Replacements in an antibody Fv directed at a bacterial YdeI/OmpD-associated family protein

Target, a YdeI/OmpD-associated family protein: MPGNVKAALAKRELMETFRARPDYQQNDYLKWIALAVGPAAKDKRLQQMLEELETGGLFKGEPWTPPTPVTRATSKP

Starting Fv, with heavy (HC) and light (LC) chains each numbered sequentially: VH: QVQLVESGGVVVQPGGSLRLSCAASGFAFRNYAMHWVRQAPGKGLEWVSLIRPGAGKAHYSDSVKGRFTISRDNSKNSLYLQMNSLRTEDTALYYCAKLDMARFVKEANDAWGQGTLVTVSS VL: QSVLTQPPSASGTPGQRVTISCSGSSANIGSGAVNWYQHLPGTAPKLLIYSDDKRPSGVPDRFSGSKSGTSASLAISGLQSEDEADYYCAATDTSRRVVFGGGTKLTVL

Structure prediction before any mutation:
Amino acid sequence: MPGNVKAALAKRELMETFRARPDYQQNDYLKWIALAVGPAAKDKRLQQMLEELETGGLFKGEPWTPPTPVTRATSKP
Amino acid sequence: QVQLVESGGVVVQPGGSLRLSCAASGFAFRNYAMHWVRQAPGKGLEWVSLIRPGAGKAHYSDSVKGRFTISRDNSKNSLYLQMNSLRTEDTALYYCAKLDMARFVKEANDAWGQGTLVTVSS
Amino acid sequence: QSVLTQPPSASGTPGQRVTISCSGSSANIGSGAVNWYQHLPGTAPKLLIYSDDKRPSGVPDRFSGSKSGTSASLAISGLQSEDEADYYCAATDTSRRVVFGGGTKLTVL
């Protein structure tokens, strides 16, 4: 995780919320921010991620819903 | 169908306490920030509080900070507002809401309840 | 006292274009998305505009939103009698709290 992304998550107290996202979203968010061309575009994607974590129900602008949890002990939250 | 249903509004005395509830259905409640918004008689809408997704951090308007506590029970799809040290100016219709306030959303999906009336009067 | 300033009232005749202003600061409108709500007393508020200028499905295209700097505007073209309602702007501030305008009562003459 880039230091500026880690600092932004920590400052907004969103690190736990980020880590609660599915692994593919965590990895894709970080890749998506890193692939942006130039500091302004990187910052825009970072701010979008932070807002989506605060509001909920969004992943890179698209609605998402976690799979329905299985009530047995084998499911991971 | 997304629904939000508030309950618990009654007449209470100044200095009293009251707990409001909001039952949510039709969406993955734990995934969304949830809000309380109120409207005093003859006044406009006033944002009261929010709670972030999951067991997330709460934020409060200055008018209620220190007196009101927002909470959620994700296993019951329920949102709560504990109101302490009630004042006559807290008299209002209280709405439970899911507000999409993000800048980059492709389609907003707000939801509001019909409200529950709190009257603070001696 | 609302943080976002709206005119308390507006009026127009059927078919006219009416605009409702919403004035804030760099700490709210200047940094976050602006939503607009239509509110008929006795009902729940209804989202008209989100993300400054976007319409939810089912909202007529005669409703439009715009934002410039620290101000936002709702425009209603082709005014109809059913547009008579209260209208509120809302935004998130830099402390991640929501702020509403004081509301504008629109009368259709």

All structures and binding effects described here were predicted, not measured.

Trial 1. The starting design, the first incumbent, received HC A33V + K57H + D100S + F104D. A33 had lain against target T55, sharing a backbone hydrogen bond, while D100 grazed the same residue. K57 had formed a salt bridge with target E13, and F104 had packed against target K44 and Q48. The set was predicted to underperform the incumbent and was dropped. No reliable bound structure emerged, so the cause was unclear, although exchanging an aromatic ring for a charged aspartate may have cost packing.

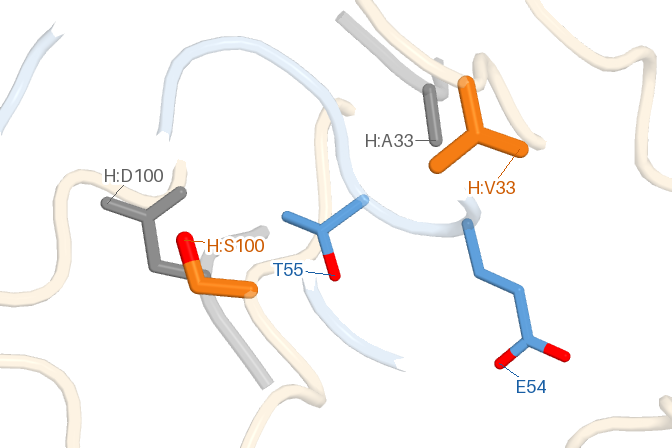
HC A33V + D100S near target E54 and T55, with old side chains in gray, new ones in orange and target residues in blue. Throughout, dashed lines are the polar contacts of just the one model drawn; the text goes by what most predictions agree on, which may be fewer bonds.

Trial 2. HC Y32E + K57V altered a CDR-H1 tyrosine that rested on the target's G56–G57 loop and the lysine paired with target E13. The pair disfavored predicted binding and was discarded. Again the complex could not be modelled with confidence. Glycines expose backbone that a flat ring can cover, and glutamate was plausibly a poor substitute.

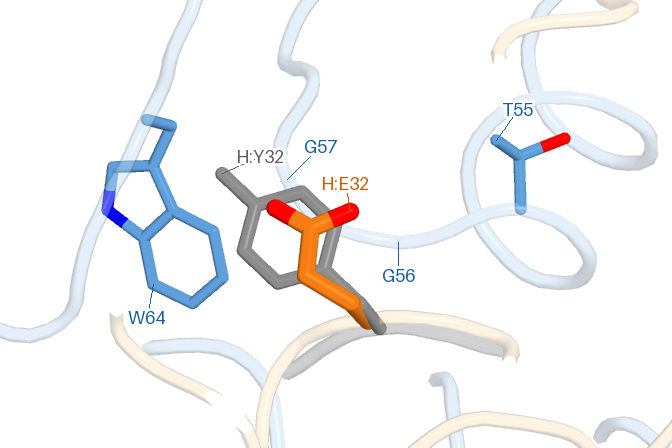
HC Y32E with target T55, G56, G57 and W64.

Trial 3. This trial combined HC N31S + P53R + R103Y. N31 had made a backbone hydrogen bond with target G57 and touched target P66, and P53 had lain against target E54. R103 had held target E51 through a salt bridge and a backbone hydrogen bond. Relative to the incumbent, predicted affinity fell sharply, and the set was rejected. With no dependable structure, the loss could not be assigned, but tyrosine lacked the charge to pair with target E51.

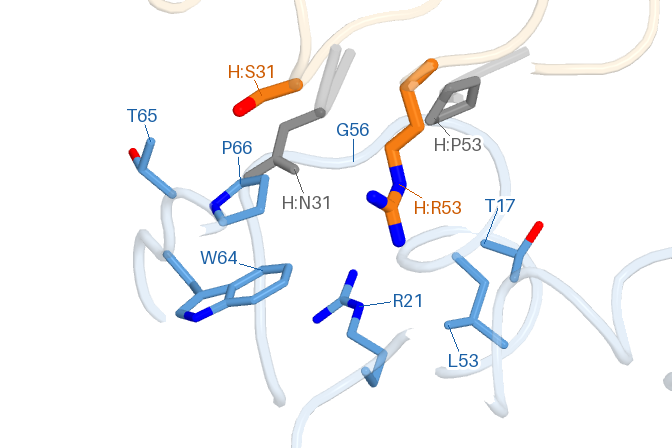
HC N31S + P53R with target residues including L53, G56, W64 and P66.

Trial 4. The replacements were HC R30G + A102N + LC R96L. HC R30 had no stable contact, and HC A102 only brushed target E51, T55 and L58. LC R96 formed a salt bridge with target E54 but lay near the like charge of target R12. With these changes, binding was expected to be better, and the variant became the incumbent. HC N102 hydrogen-bonded to target T55 and the backbone of target E51, while LC L96 packed against target R12 and E54. HC N31 gained contact with target W64, and HC K106 lost a backbone bond to target G61. New hydrogen bonds and relief of charge repulsion probably outweighed the lost interactions, though their shares were not separable.

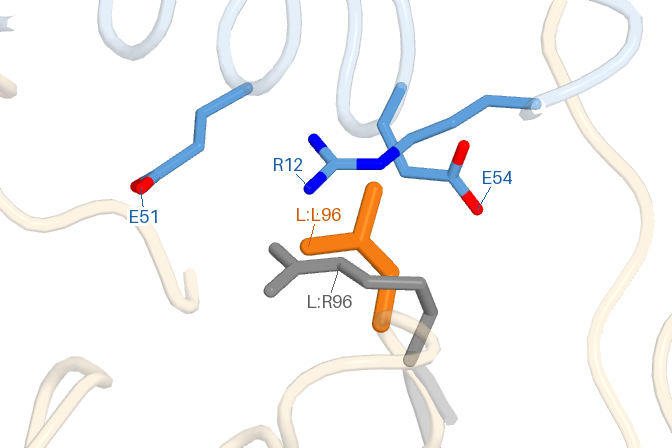
LC R96L with target R12, E51 and E54.

Trial 5. HC P53S + R103F + F104S replaced a proline that skirted target L53–G56, the arginine paired with target E51, and the ring lying on target K44, Q48 and E51. In the prediction, the set fell far behind the incumbent and was abandoned. No trustworthy complex was obtained. Removing both a salt bridge and a packed ring may have deprived CDR-H3 of its hold on this helix.

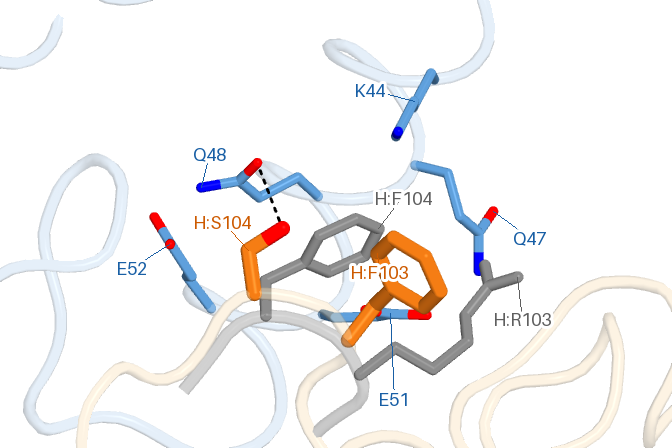
HC R103F + F104S with target K44, Q47, Q48, E51 and E52.

Trial 6. This variant carried HC A33R + R52K + H59E + LC L96S. HC A33 had contacted target T55, and HC R52 had bonded to the backbone of target R12 and E13 and formed a salt bridge with target E54. HC H59 had grazed target E54, and LC L96 had packed on target R12 and E54. The computed influence on binding was about neutral, and the incumbent stayed. HC R33 and K52 both formed salt bridges with target E54, and LC S96 hydrogen-bonded to it. These interactions may have been offset by lost leucine packing, the lost bond to the target E13 backbone, and repulsion between HC E59 and target E13.

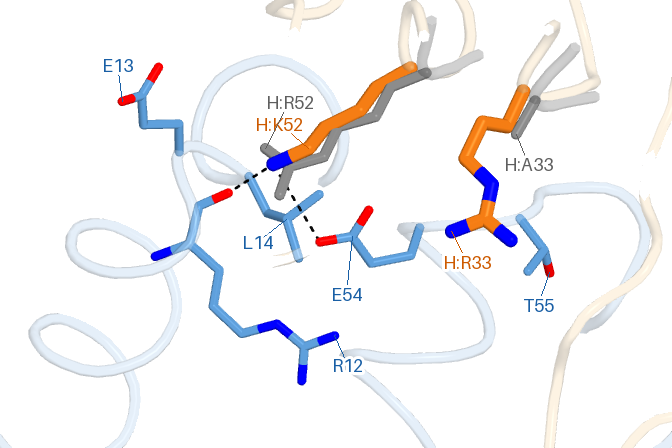
HC A33R + R52K with target R12, E13, L14, E54 and T55.

Trial 7. HC A28R + M101R + R103K + V105G were introduced together. A28 and M101 had lightly touched target T65 and T55, respectively, R103 had paired with target E51, and V105 had packed against target L58. Predicted affinity dropped below the incumbent's, and the set was not kept. R28 reached target P66 and R101 bonded to the backbone of target E54. However, K103 formed no salt bridge, G105 scarcely met target L58, and HC N102 lost its bond to target E51. Positive charge alone thus seemed insufficient at HC 103, where arginine's longer reach may have mattered.

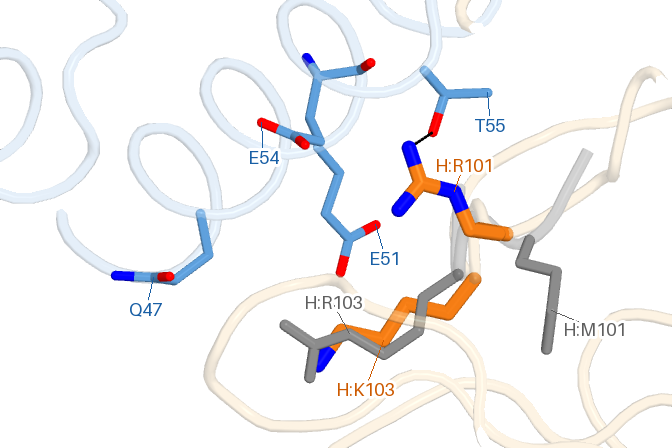
HC M101R + R103K with target Q47, E51, E54 and T55.

Trial 8. HC V105P + LC A33S changed the valine on target L58 and a CDR-L1 alanine with no lasting contact. Binding was expected to be comparable, so neither was adopted. HC P105 only skimmed target L58 and G61, but HC K106 recovered its backbone bond to target G61. HC N102 packed on target L58 and moved its hydrogen bond from the backbone of target E51 to that of E52, while HC F104 left target E51. Proline appeared to rearrange CDR-H3, with gains and losses in balance.

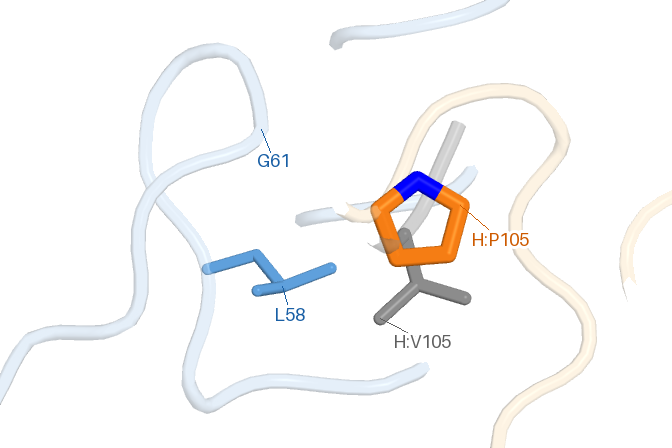
HC V105P with target L58 and G61.

Trial 9. In HC I51Q + F104Y, the isoleucine had made no persistent contact, whereas the phenylalanine had covered target K44, Q48 and E51. The pair was predicted to underperform the incumbent and was set aside. Q51 made no contact either, and Y104 retained target Q48 and E51 but lost K44. The added hydroxyl may have fitted poorly in this arrangement of the loop, although its effect was not isolated.

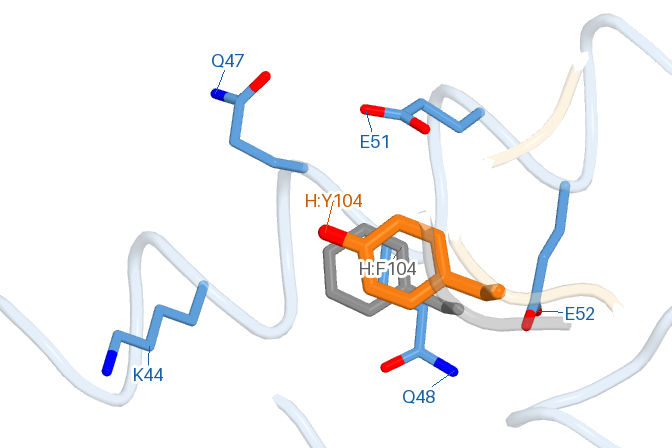
HC F104Y with target K44, Q47, Q48, E51 and E52.

Trial 10. HC F104Y + V105P replaced adjacent CDR-H3 residues, the first lying on target K44, Q48 and E51 and the second on target L58. Together they favored predicted binding and entered the incumbent. Y104 packed only on target Q48, and P105 grazed target L58 and G61. HC N102 traded contacts with target E51 for packing on L58, HC K106 regained its bond to target G61, and LC T94 gained a backbone hydrogen bond to target R12. Neither replacement had helped in its earlier pairing, suggesting that tyrosine suited the loop shape imposed by proline.

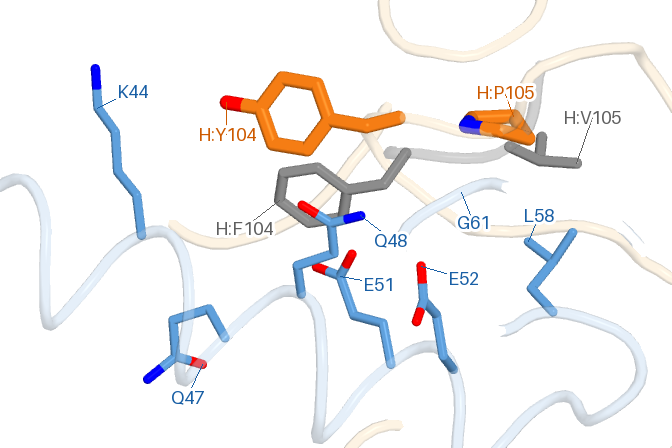
HC F104Y + V105P with target residues including Q48, E51, L58 and G61.

Trial 11. The next set was HC K57G + LC G32S + T94L. HC K57 had paired with target E13, LC G32 had brushed target E51, and LC T94 had bonded through its backbone to target R12. Predicted affinity remained near baseline, and the incumbent was retained. HC G57 and LC S32 made no stable contacts, while LC L94 preserved the backbone bond. HC H59 gained a hydrogen bond to target E54, and HC N102 packed on target E51. The salt bridge to target E13 therefore appeared dispensable, or at least readily compensated.

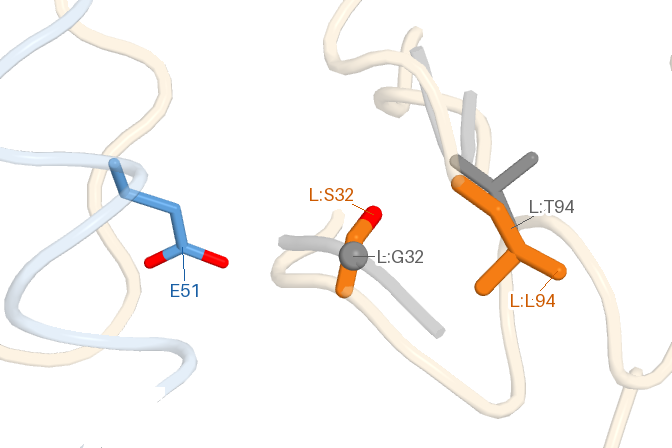
LC G32S + T94L with target E51.

Trial 12. HC I51Q + LC V98P involved two residues without sustained target contact. The modelled variant was expected to bind comparably and was not carried forward. Neither new side chain engaged the target, consistent with both being tolerated away from the contact surface.

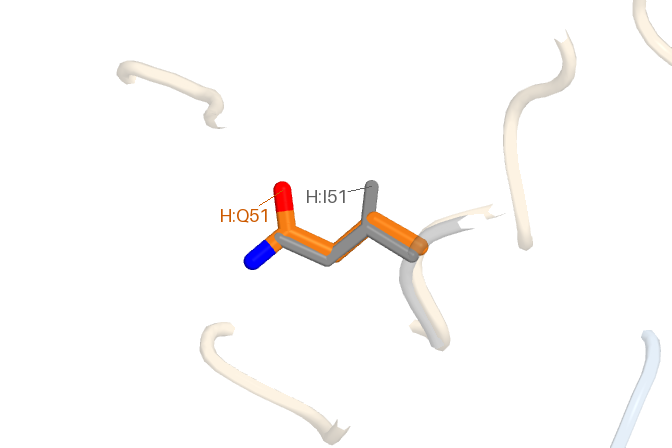
HC I51Q, with no target residue near enough to be drawn.

Trial 13. HC I51Q + D100E likewise changed two residues that had no lasting contact with the target. The pair was predicted to outperform the incumbent and replaced it. Neither new residue touched the target consistently, but HC P53 and M101 now packed against target T55. Because I51Q had brought no gain in its other pairings, D100E or the combination may have repositioned the neighboring loops; direct contacts did not explain the result.

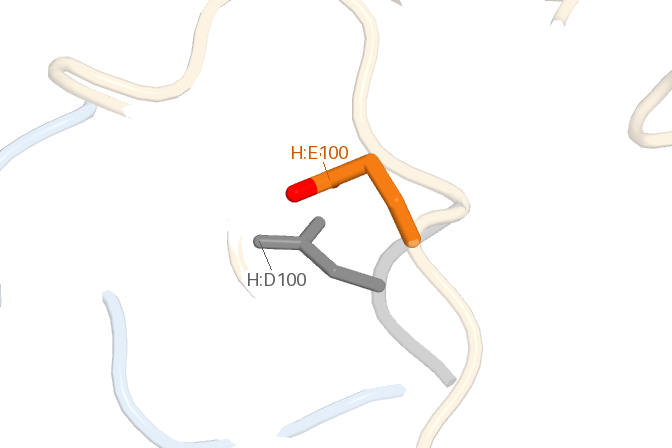
HC D100E, with no target residue near enough to be drawn.

Trial 14. This trial made HC N31D + Y32P + LC L96P. HC N31 had bonded to the backbone of target G57 and touched target P66, and HC Y32 had covered target G56 and G57. LC L96 had packed among target R12, L50, E51 and E54. The set strongly disfavored predicted binding and was rejected. HC D31 kept only target P66, HC P32 merely grazed target T55, and LC P96 retained only target R12 and E54. LC T94 also lost its hydrogen bond. The prolines probably removed packing surface and distorted two loops at once.

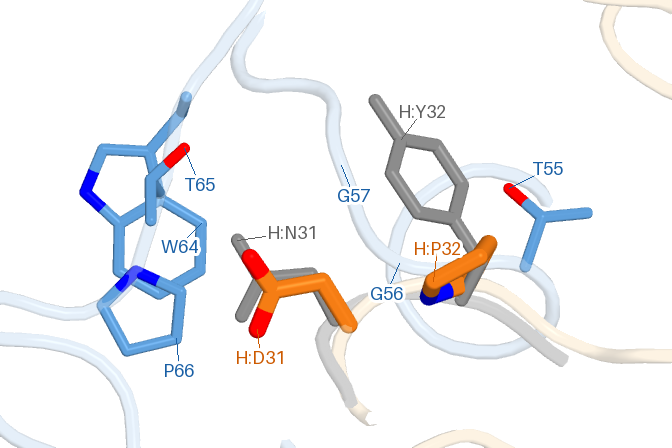
HC N31D + Y32P with target residues including T55, G56, G57 and P66.

Trial 15. LC T94Y + L96N replaced the CDR-L3 threonine bonded to target R12 and the leucine nestled among target R12, L50, E51 and E54. Predicted affinity declined from the incumbent's, and the pair was dropped. Y94 had no stable contact, and N96 touched only target E54. Since serine at LC 96 had been tolerated in another set, the likely cause was the combined loss of packing and the bond to target R12 without sufficient compensation.

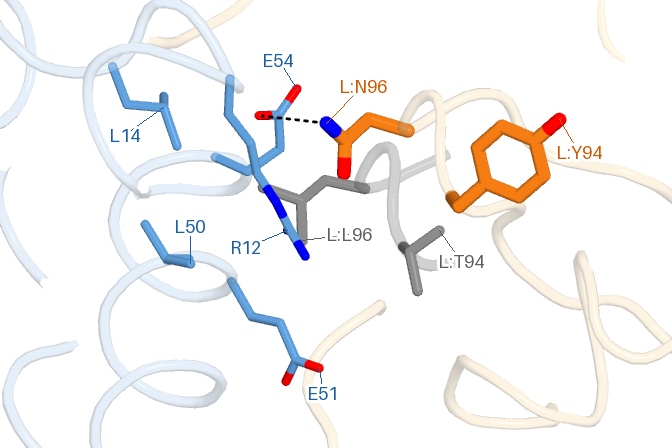
LC T94Y + L96N with target R12, L14, L50, E51 and E54.

Trial 16. HC A33S + R103G + LC L96K altered the alanine on target T55, the arginine paired with target E51, and the leucine contacting target R12, L50, E51 and E54. Binding was expected to be much poorer, and the incumbent stood. HC S33 added a bond to the backbone of target E54, but HC G103 lost contact. LC K96 formed a salt bridge with target E51 while placing positive charge beside target R12 again. HC P53 and M101 left target T55, and LC T94 lost its bond. The new salt bridge apparently could not offset the repulsion and lost contacts.

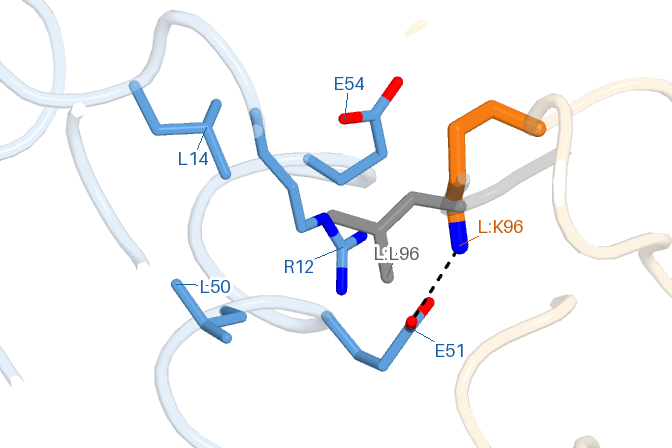
LC L96K with target R12, L14, L50, E51 and E54.

Trial 17. The replacements were HC A28T + A108P + LC A33S + D52N. Only HC A28 had touched the target, lightly at T65. The set was predicted to outperform the incumbent and was adopted. HC T28 brushed target P69, and the other three made no stable contact. New hydrogen bonds joined HC N31 to the backbone of target V70, HC Q51 to target S75, and HC H59 to target E54. HC N31 lost its bond to target G57, and HC Y32 left target G56. Engagement of the target's C-terminal tail may have supplied the gain, but the contacts did not show which replacement was responsible.

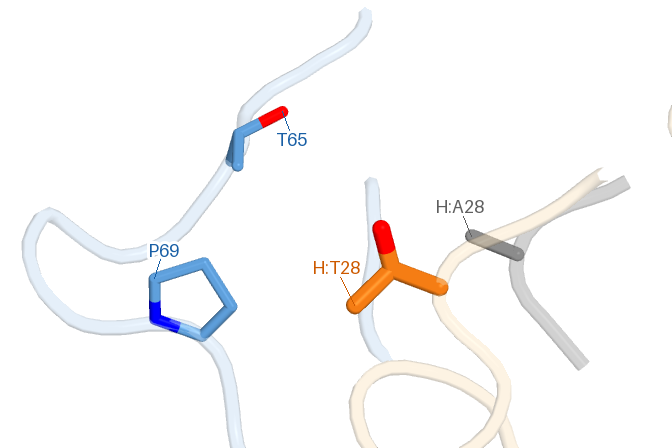
HC A28T with target T65 and P69.

The trial 17 variant was the best overall, with a confidently modelled interface and far better predicted binding than the starting Fv. It carried HC A28T + R30G + I51Q + D100E + A102N + F104Y + V105P + A108P and LC A33S + D52N + R96L.

Final sequence: VH: QVQLVESGGVVVQPGGSLRLSCAASGFTFGNYAMHWVRQAPGKGLEWVSLQRPGAGKAHYSDSVKGRFTISRDNSKNSLYLQMNSLRTEDTALYYCAKLEMNRYPKEPNDAWGQGTLVTVSS VL: QSVLTQPPSASGTPGQRVTISCSGSSANIGSGSVNWYQHLPGTAPKLLIYSNDKRPSGVPDRFSGSKSGTSASLAISGLQSEDEADYYCAATDTSLRVVFGGGTKLTVL

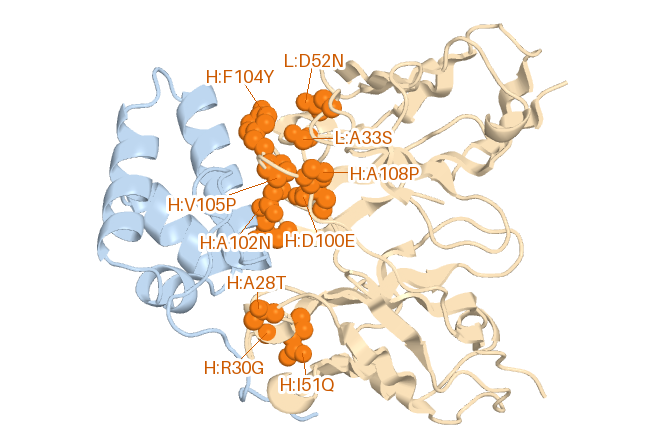
The final complex, with the target in pale blue, the binder in pale orange and side chains differing from the start as orange spheres.

The predictions favored a binder centered on the target's helical E51, E54 and T55. Arginine at HC 103 paired with target E51, and every set that replaced it fared worse, even with lysine. Target E54 took a positive partner at HC 52, while target T55 accepted a backbone bond from HC 33 and a hydrogen bond from asparagine at HC 102. Leucine suited LC 96, where it could pack beside target R12 without repulsion.

Around this core, the models favored aromatic rings at HC 32, over target G57, and HC 104, against target Q48, with tyrosine at 104 helping when accompanied by proline at 105. HC K106 paired with target E62, whereas the HC K57 bridge to target E13 appeared optional. Framework residues of the HC contacted the target's tail in the final model, but their contribution was untested. Although mostly inferred from combined replacements, the features to avoid were loss of HC R103 or either ring, proline at HC 32 or LC 96, and positive charge beside target R12.